# Reading a Designed Interface on a Bacterial Methyltransferase

What makes a small protein sit well on a much larger one? Our target is a SAM-dependent methyltransferase from Bacteria, an enzyme that transfers methyl groups from the cofactor SAM.

Target sequence: MNKDKIRAAYKESKNIYDDVLTHKGLLSKIYINFFWGVDDLVIAEKILSWIPDDFSGQLLDVPVGTGVFTHKKYQKIENAKIVGLDYSDDMLEKAEIRFKDIKNIELIQGDVGSLQFEDNSFDIVLSMNGFHVFPDKKMAFSEVFRVLKPDGKFIGCFYIQKEKLLTDIVVNMVLKRKGWFSSDQLTKDEVITVLNKQYKKVRVENKNAMIWFNCENKNLTR

The binder is a minibinder whose contacts come mostly from three helices.

Starting design: SMDIFMRALASQFDLNTESGRGGFSMALLAYPDYIADLMGFSDEQRKKLRKFFDDEFEKFVDSLD

Structure prediction before any mutation:
Amino acid sequence: MNKDKIRAAYKESKNIYDDVLTHKGLLSKIYINFFWGVDDLVIAEKILSWIPDDFSGQLLDVPVGTGVFTHKKYQKIENAKIVGLDYSDDMLEKAEIRFKDIKNIELIQGDVGSLQFEDNSFDIVLSMNGFHVFPDKKMAFSEVFRVLKPDGKFIGCFYIQKEKLLTDIVVNMVLKRKGWFSSDQLTKDEVITVLNKQYKKVRVENKNAMIWFNCENKNLTR
Amino acid sequence: SMDIFMRALASQFDLNTESGRGGFSMALLAYPDYIADLMGFSDEQRKKLRKFFDDEFEKFVDSLD
């Protein structure tokens, strides 16, 4: 195996790749799509399409993160009340900057496992890339269910294990150890089981290591 | 381990050819950004992940005979 040629190819390729990143974020998306596919735009666009552009109710975004996927949508739903919640003050600082032009959003520090809202408060709960981070997923599902109105909508996405070997390796070897993912992760079947217990109408899709869902009509037989 | 990841990825390319080395290199360089985009990582997390993969690349190459 020629180590020097492998290193040289990597260095040369890195210079090309770094030039792409420096000049245009769009071009980096093209490279990522060529090698690994385009999952993030498809998933985000699908989830956000479930919020009507004329939506005027109350929306909880948990975790709101930096708002990178939601900003364009929130510019459109001017008549809604948006509450963005995150445990991380660092994420909230970045969200404040990104949402400076969004008049109808309130950003709150909080824990999804113990939400400060009354029962049946929200028409929509959005959770993008949250559940693979939440330390108590059972409480998170329960609190979302509690604060959602009976005819409300729970929509979101997160990582699921046992779907993509390369992603699972990175999650277990790196992301959990850095504390970016919780130690306990869900499979597709486990997610479907929980959601079907909580909601009467459950739509679930997955691709690669991601699941996304639209759940409606709370199951109130408890 | 990351060695299992690197060997699994490398197995998809012919590292004895220039085109294979280029393909492996570009796929590996794009992977941390793919994960960061997919999972909605911050710029700081993305940078840390890129550096981690650069370091793991060197370990992988050092392990080859």

How does it sit? In the modelled complex, helix 1 places Phe5 on the target's Leu166, Ile169 and Val170, and Leu9 on Trp36. Helix 2 runs past target residues Tyr10, Tyr17, Ile32 and Trp36, and its far end reaches Tyr159 and Met210. Helix 3 pairs acidic Asp54, Glu58 and Asp62 with the target's basic Lys14 and Arg7. Phe41, in the loop between helices 2 and 3, meets Leu175, Trp180 and Phe181.

Nobody has measured binding here: both the structures and the effects described are computed by a structure prediction model. In each round, replacements are made in the best design so far, which we call the template.

## 1. Leu28Met and Phe41Val

What happens when Leu28, on helix 2, becomes methionine while Phe41, in the loop, becomes valine? The design ranks lower, and the template stays. Leu28 rests on target Tyr10, and Phe41 on Leu175, Trp180 and Phe181. The model places neither new side chain with confidence. Valine is much smaller than phenylalanine and may fill the loop's site less well, but the two effects cannot be separated.

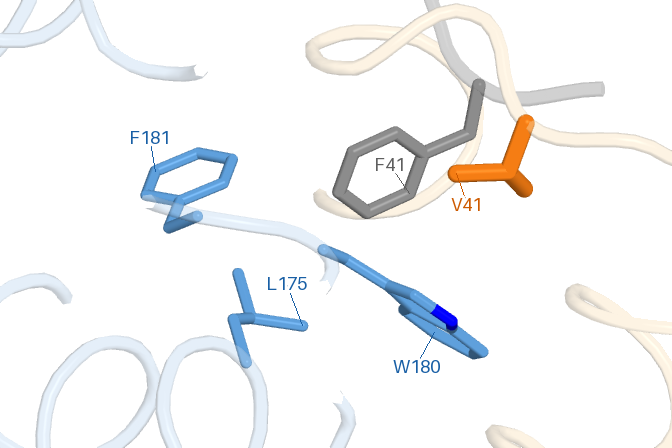
Close-up of Phe41Val near target residues Leu175, Trp180 and Phe181, with the old side chain gray, the new one orange and the target blue. Here and below, any dashes link polar atoms that lie close in one sampled model; the text follows the consensus of the predictions, so the two can differ.

## 2. Asp37Glu and Met39Tyr

Near the end of helix 2, can glutamate replace Asp37 while tyrosine replaces Met39? Predicted affinity rises by a large margin, and both replacements enter the template. Asp37 had a salt bridge with target Lys29 but lay near the like-charged Asp40; Glu37 makes only loose contact. Met39 touched Tyr159, Phe181 and Met210, and Tyr39 keeps these while adding Asn129 and His132. The larger aromatic ring probably helps, though the pair was tested together.

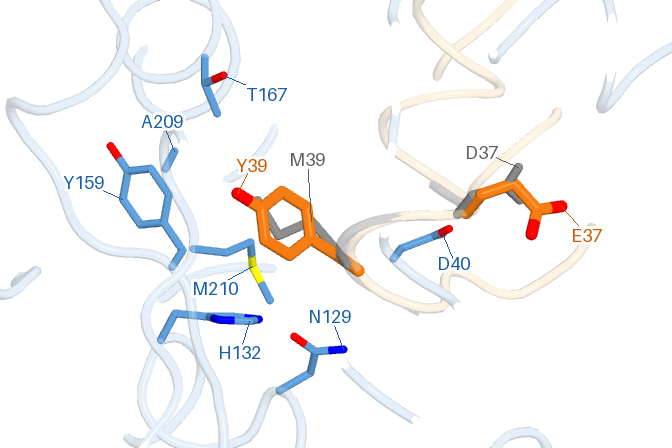
Close-up of Met39Tyr and Asp37Glu, with target residues Asp40, Asn129, His132, Tyr159, Thr167, Ala209 and Met210.

## 3. Arg21Leu and Asp33Lys

Arg21 lies beside the target's Lys5, like charge near like. Is leucine better there, if Asp33 on the same helix also becomes lysine? By the score this design is inferior, and the template is unchanged. Leu21 still covers Lys5 and Ile6. Asp33, however, hydrogen-bonds to target Tyr17, while Lys33 only hovers near Tyr17 and Ser28. That lost hydrogen bond may outweigh any relief of charge at position 21.

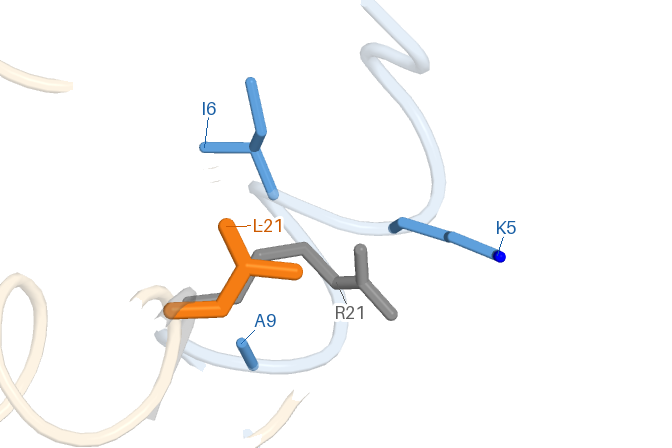
Close-up of Arg21Leu, with target residues Lys5, Ile6 and Ala9.

## 4. Phe5Ile and Tyr34Asn

How much does aromatic bulk matter at Phe5 on helix 1 and Tyr34 on helix 2, if they become isoleucine and asparagine? Predicted binding is far weaker, so neither replacement is kept. Yet the named neighbors persist: Ile5 still meets Leu166, Ile169 and Val170, and Asn34 still meets Ile32 and Trp36. Both newcomers are smaller and lack an aromatic ring, so they probably cover these greasy surfaces less fully.

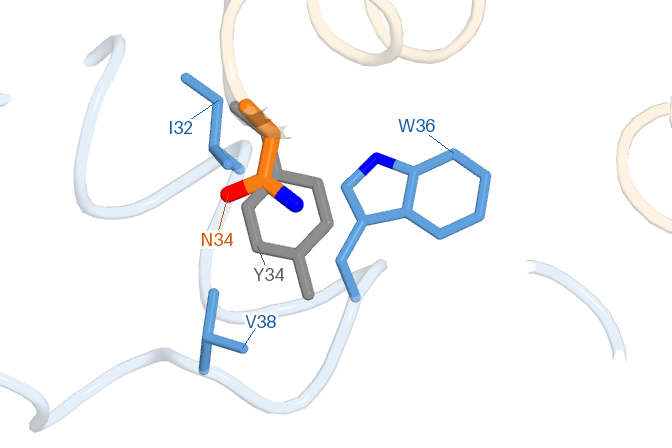
Close-up of Tyr34Asn, with target residues Ile32, Trp36 and Val38.

## 5. Gln45Phe

Gln45, on helix 3, lies against the target's Trp180. Would phenylalanine, ring against ring, do better? It ranks far lower, and glutamine remains. Phe45 still touches Trp180, while Phe52 nearby loses its contact with Met173. The contacts alone do not account for so large a drop; the extra bulk may disturb the surrounding fit.

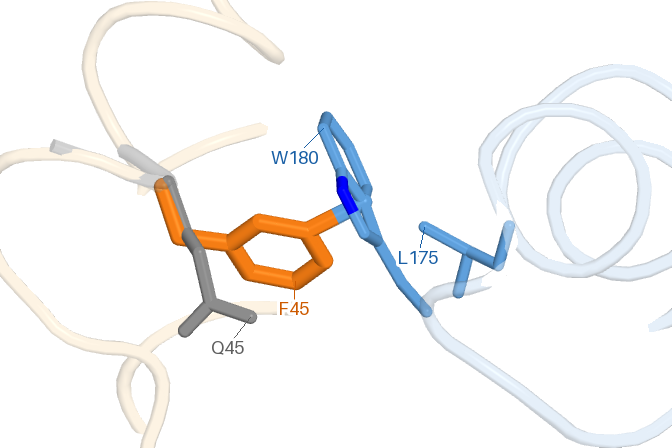
Close-up of Gln45Phe, with target residues Leu175 and Trp180.

## 6. Ser25Leu and Tyr39Pro

What if Ser25, in helix 2, becomes leucine and Tyr39, near that helix's end, becomes proline? Predicted affinity falls steeply, and the template holds. The Ser25 side chain hydrogen-bonds to the backbone of target Tyr10, something leucine's side chain cannot do. Tyr39 spans Asn129, His132, Tyr159, Phe181 and Met210. Neither replacement is positioned confidently. Proline is also a poor fit within a helix, which may add to the damage.

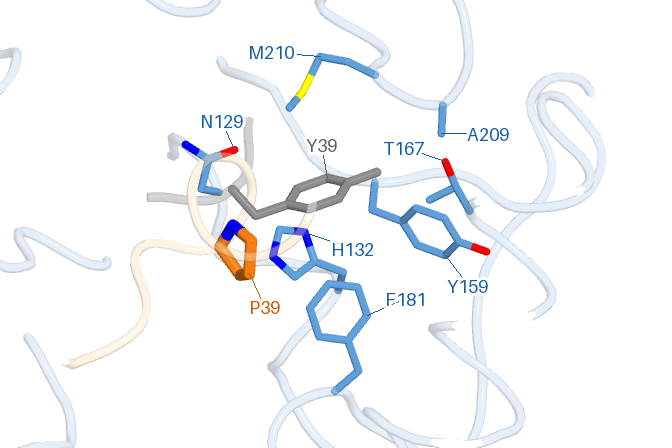
Close-up of Tyr39Pro, with target residues Asn129, His132, Tyr159, Thr167, Phe181, Ala209 and Met210.

## 7. Ser42Asp

Ser42, in the loop after helix 2, lies loosely near the target's Lys94. Does a negative charge help? The score hardly moves, and serine stays in the template. Asp42 does form a salt bridge with Lys94 in the model. Perhaps the gain in charge pairing is offset by the cost of stripping water from both partners.

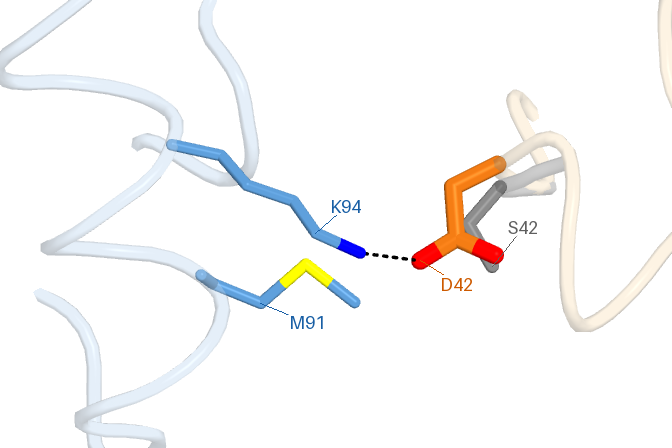
Close-up of Ser42Asp, with target residues Met91 and Lys94.

## 8. Tyr39Ala and Lys48Ala

How does the interface fare if Tyr39 on helix 2 and Lys48 on helix 3 are both cut back to alanine? This design is far inferior by the score, and both original residues stay. Ala39 touches only Phe181, though its backbone hydrogen-bonds to His132. Ala48 still meets Trp180, as Lys48 did. Losing the tyrosine ring is a likely contributor, but the pairing leaves its share unsettled.

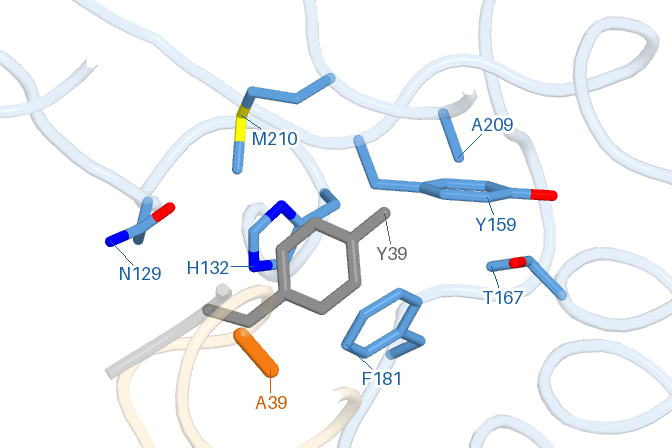
Close-up of Tyr39Ala, with target residues Asn129, His132, Tyr159, Thr167, Phe181, Ala209 and Met210.

## 9. Leu28Phe and Arg50Gln

Leu28 rests on the target's Tyr10. Could phenylalanine serve better, with Arg50 on helix 3 changed to glutamine? The design ranks lower, and the template is retained. Phe28 keeps the Tyr10 contact. Arg50 was only loosely near Leu21, and Gln50 has no steady partner. Meanwhile Phe57 loses its contact with Arg7. The larger ring may crowd this site, but the contacts do not settle the matter.

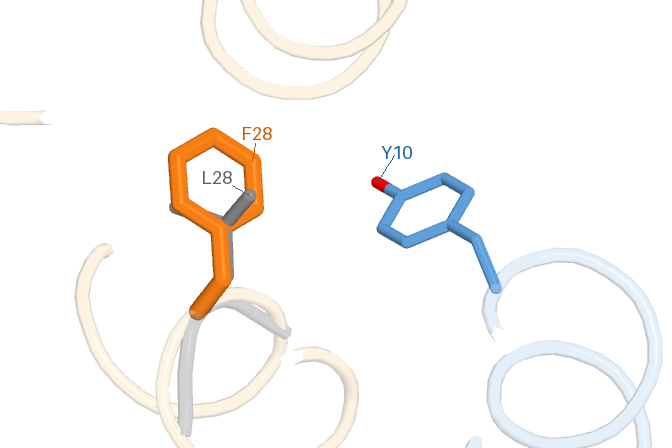
Close-up of Leu28Phe, with target residue Tyr10.

## 10. Val61Asp

Late in helix 3, Val61 covers Lys3 and Arg7 of the target. With two basic neighbors, is aspartate preferable? Predicted binding is about equal, and valine is kept. Asp61 gains a salt bridge with Arg7 but gives up its contact with Lys3, and Phe57 loses its contacts with Ile6 and Arg7. The new charge pairing may simply be balanced by lost packing.

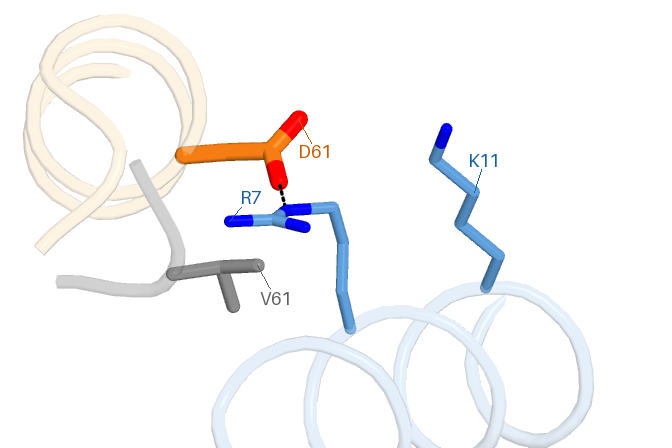
Close-up of Val61Asp, with the old binder laid onto the new pose and target residues Arg7 and Lys11.

## 11. Ile4Val and Tyr39Leu

Will a greasy but non-aromatic side chain do at position 39, if Ile4 on helix 1 also shrinks to valine? Predicted affinity falls by a wide margin; the template stands. Leu39 holds on to His132 and Phe181 but loses Asn129, Tyr159 and Met210. Val4 touches Ile169 more weakly than Ile4 did. Both side chains are smaller than those they replace, so reduced coverage is a plausible cause.

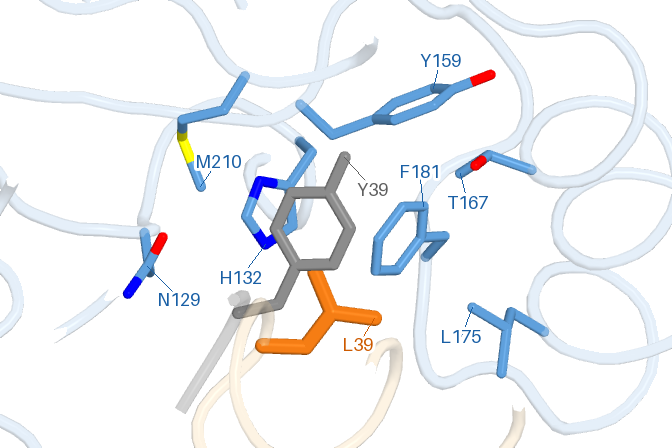
Close-up of Tyr39Leu, with target residues Asn129, His132, Tyr159, Thr167, Leu175, Phe181 and Met210.

## 12. Leu29Tyr and Gln45Ala

Leu29, in the middle of helix 2, sits among the target's Tyr10, Ser13, Lys14 and Tyr17. Can tyrosine take over while Gln45 becomes alanine? By the score the answer is inferior, and nothing carries forward. Tyr29 keeps all its neighbors, and Ala45 still touches Trp180. Elsewhere, Asp54 loses its salt bridge with Lys14, which may contribute.

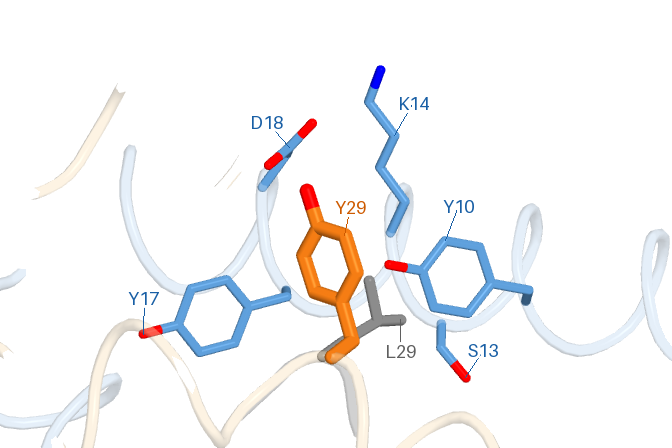
Close-up of Leu29Tyr, with target residues Tyr10, Ser13, Lys14, Tyr17 and Asp18.

## 13. Phe41Leu

Back to the loop: how does leucine compare with Phe41, this time as the only replacement? It ranks higher, and Leu41 joins the template. The contact list would not have told us so, since Leu41 keeps Trp180 but drops Leu175 and Phe181. Perhaps leucine, smaller than phenylalanine yet larger than valine, suits the space better.

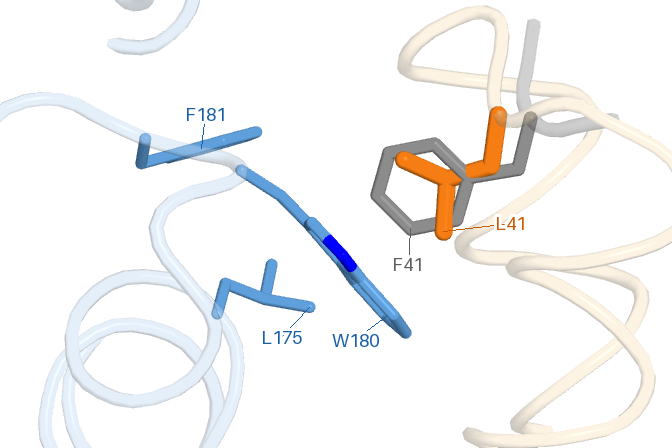
Close-up of Phe41Leu, with target residues Leu175, Trp180 and Phe181.

## 14. Leu9Phe and Met26Lys

What follows if Leu9 on helix 1 becomes phenylalanine and Met26 on helix 2 becomes lysine? Predicted binding is stronger, and both replacements enter the template. Phe9 still rests on Trp36, now ring near ring. Lys26 keeps Tyr31 and Phe35 but leaves Ser13. An aromatic partner for Trp36 may help, and lysine's long chain can still cover rings; which replacement matters more remains unknown.

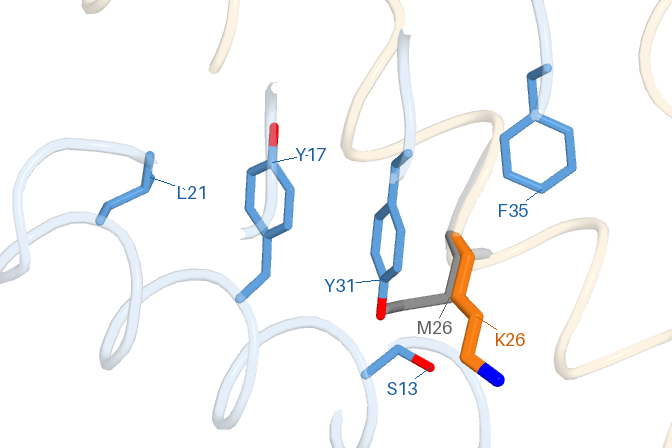
Close-up of Met26Lys, with target residues Ser13, Tyr17, Leu21, Tyr31 and Phe35.

## 15. Phe5Ile and Phe53Met

Does isoleucine at position 5 fare differently in this template, alongside Phe53Met on helix 3? The design ranks far lower, and both phenylalanines stay. Ile5 meets Leu165, Leu166 and Ile169 but no longer Val170. Phe53 also rested on Val170, and Met53 finds no steady contact. Less aromatic bulk around Val170 probably hurts, though the shares cannot be divided.

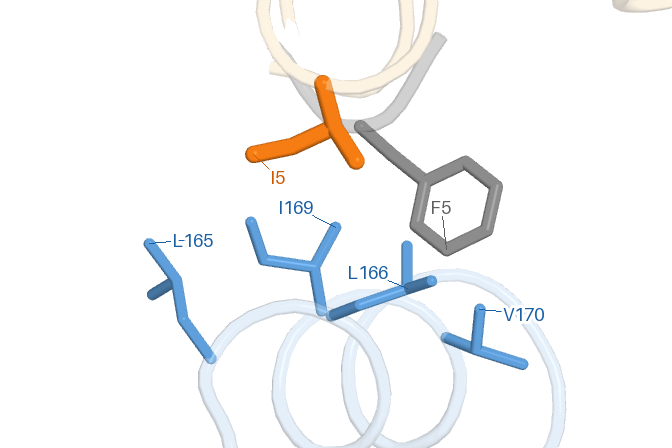
Close-up of Phe5Ile, with target residues Leu165, Leu166, Ile169 and Val170.

## 16. Tyr39Met and Glu58Tyr

Now that its surroundings have changed, can position 39 return to methionine, with Glu58 on helix 3 becoming tyrosine? Predicted affinity falls, and the template is kept. Met39 retains its backbone hydrogen bond to His132, but the side-chain hydrogen bond to the backbone of Ala209 disappears. Glu58 gives up its salt bridge with Arg7, and Tyr58 meets Tyr10 instead. Losing these polar links is a reasonable, shared explanation.

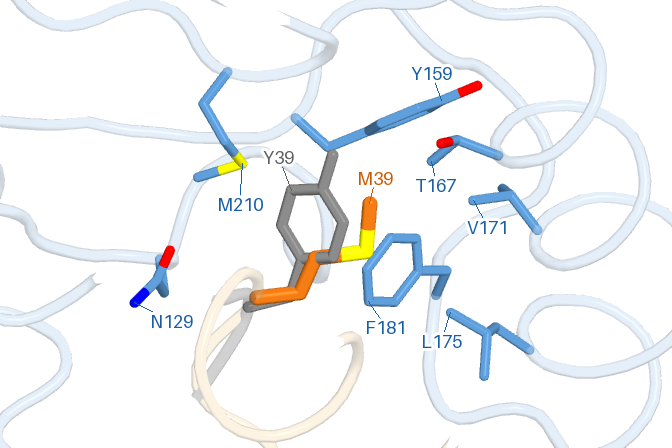
Close-up of Tyr39Met, with target residues Asn129, Tyr159, Thr167, Val171, Leu175, Phe181 and Met210.

## 17. Tyr39Arg and Phe52Met

Finally, could a long, charged arginine replace Tyr39 while Phe52 on helix 3 becomes methionine? Predicted binding is far weaker, so the template remains. Arg39 keeps only Phe181 from the tyrosine's set of neighbors, while Met52 still touches Val174. A positive charge probably suits this largely greasy, aromatic pocket poorly, though Phe52Met may share the blame.

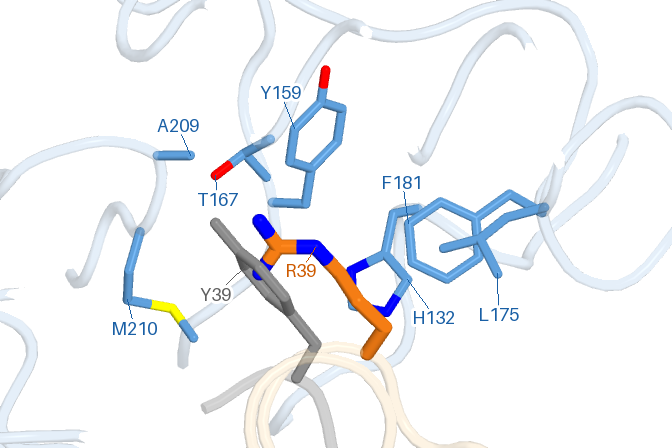
Close-up of Tyr39Arg, with target residues His132, Tyr159, Thr167, Leu175, Phe181, Ala209 and Met210.

## What does this target want from a binder?

The best design overall is the template that emerged from round 14. It carries Leu9Phe, Met26Lys, Asp37Glu, Met39Tyr and Phe41Leu, and ranks far higher than the starting design.

Final design: SMDIFMRAFASQFDLNTESGRGGFSKALLAYPDYIAELYGLSDEQRKKLRKFFDDEFEKFVDSLD

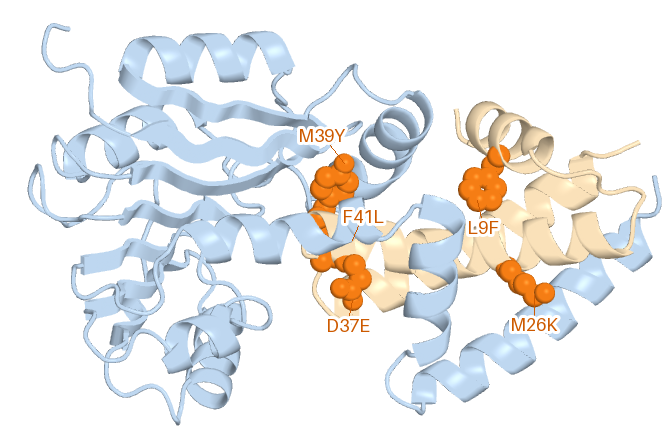
The whole final complex, target pale blue and binder pale orange, with the side chains that differ from the start shown as orange spheres.

The predictions favor tyrosine at position 39, where a ring and a polar group meet His132, Tyr159, Phe181 and the backbone of Ala209. Methionine, leucine, alanine, proline and arginine all rank lower there, although each came with a second replacement.

At position 5 they favor phenylalanine against Leu166, Ile169 and Val170; isoleucine accompanies a large fall twice, both times in a pair. Phe9 against Trp36 and Lys26 beside Tyr31 and Phe35 look favorable, but only as a pair.

Beside Trp180, size needs care. Leucine beats phenylalanine at position 41 when tested alone, and glutamine beats phenylalanine at position 45, also alone. Along helix 3, acidic Asp54, Glu58 and Asp62 match the target's basic Lys14 and Arg7. Further charge is not automatically useful: aspartate at position 42 or 61 forms a salt bridge yet leaves the score about level.

What should a designer avoid? The predictions speak against shrinking the aromatic anchors, against adding bulk at position 45, and against judging a replacement by its contact list alone.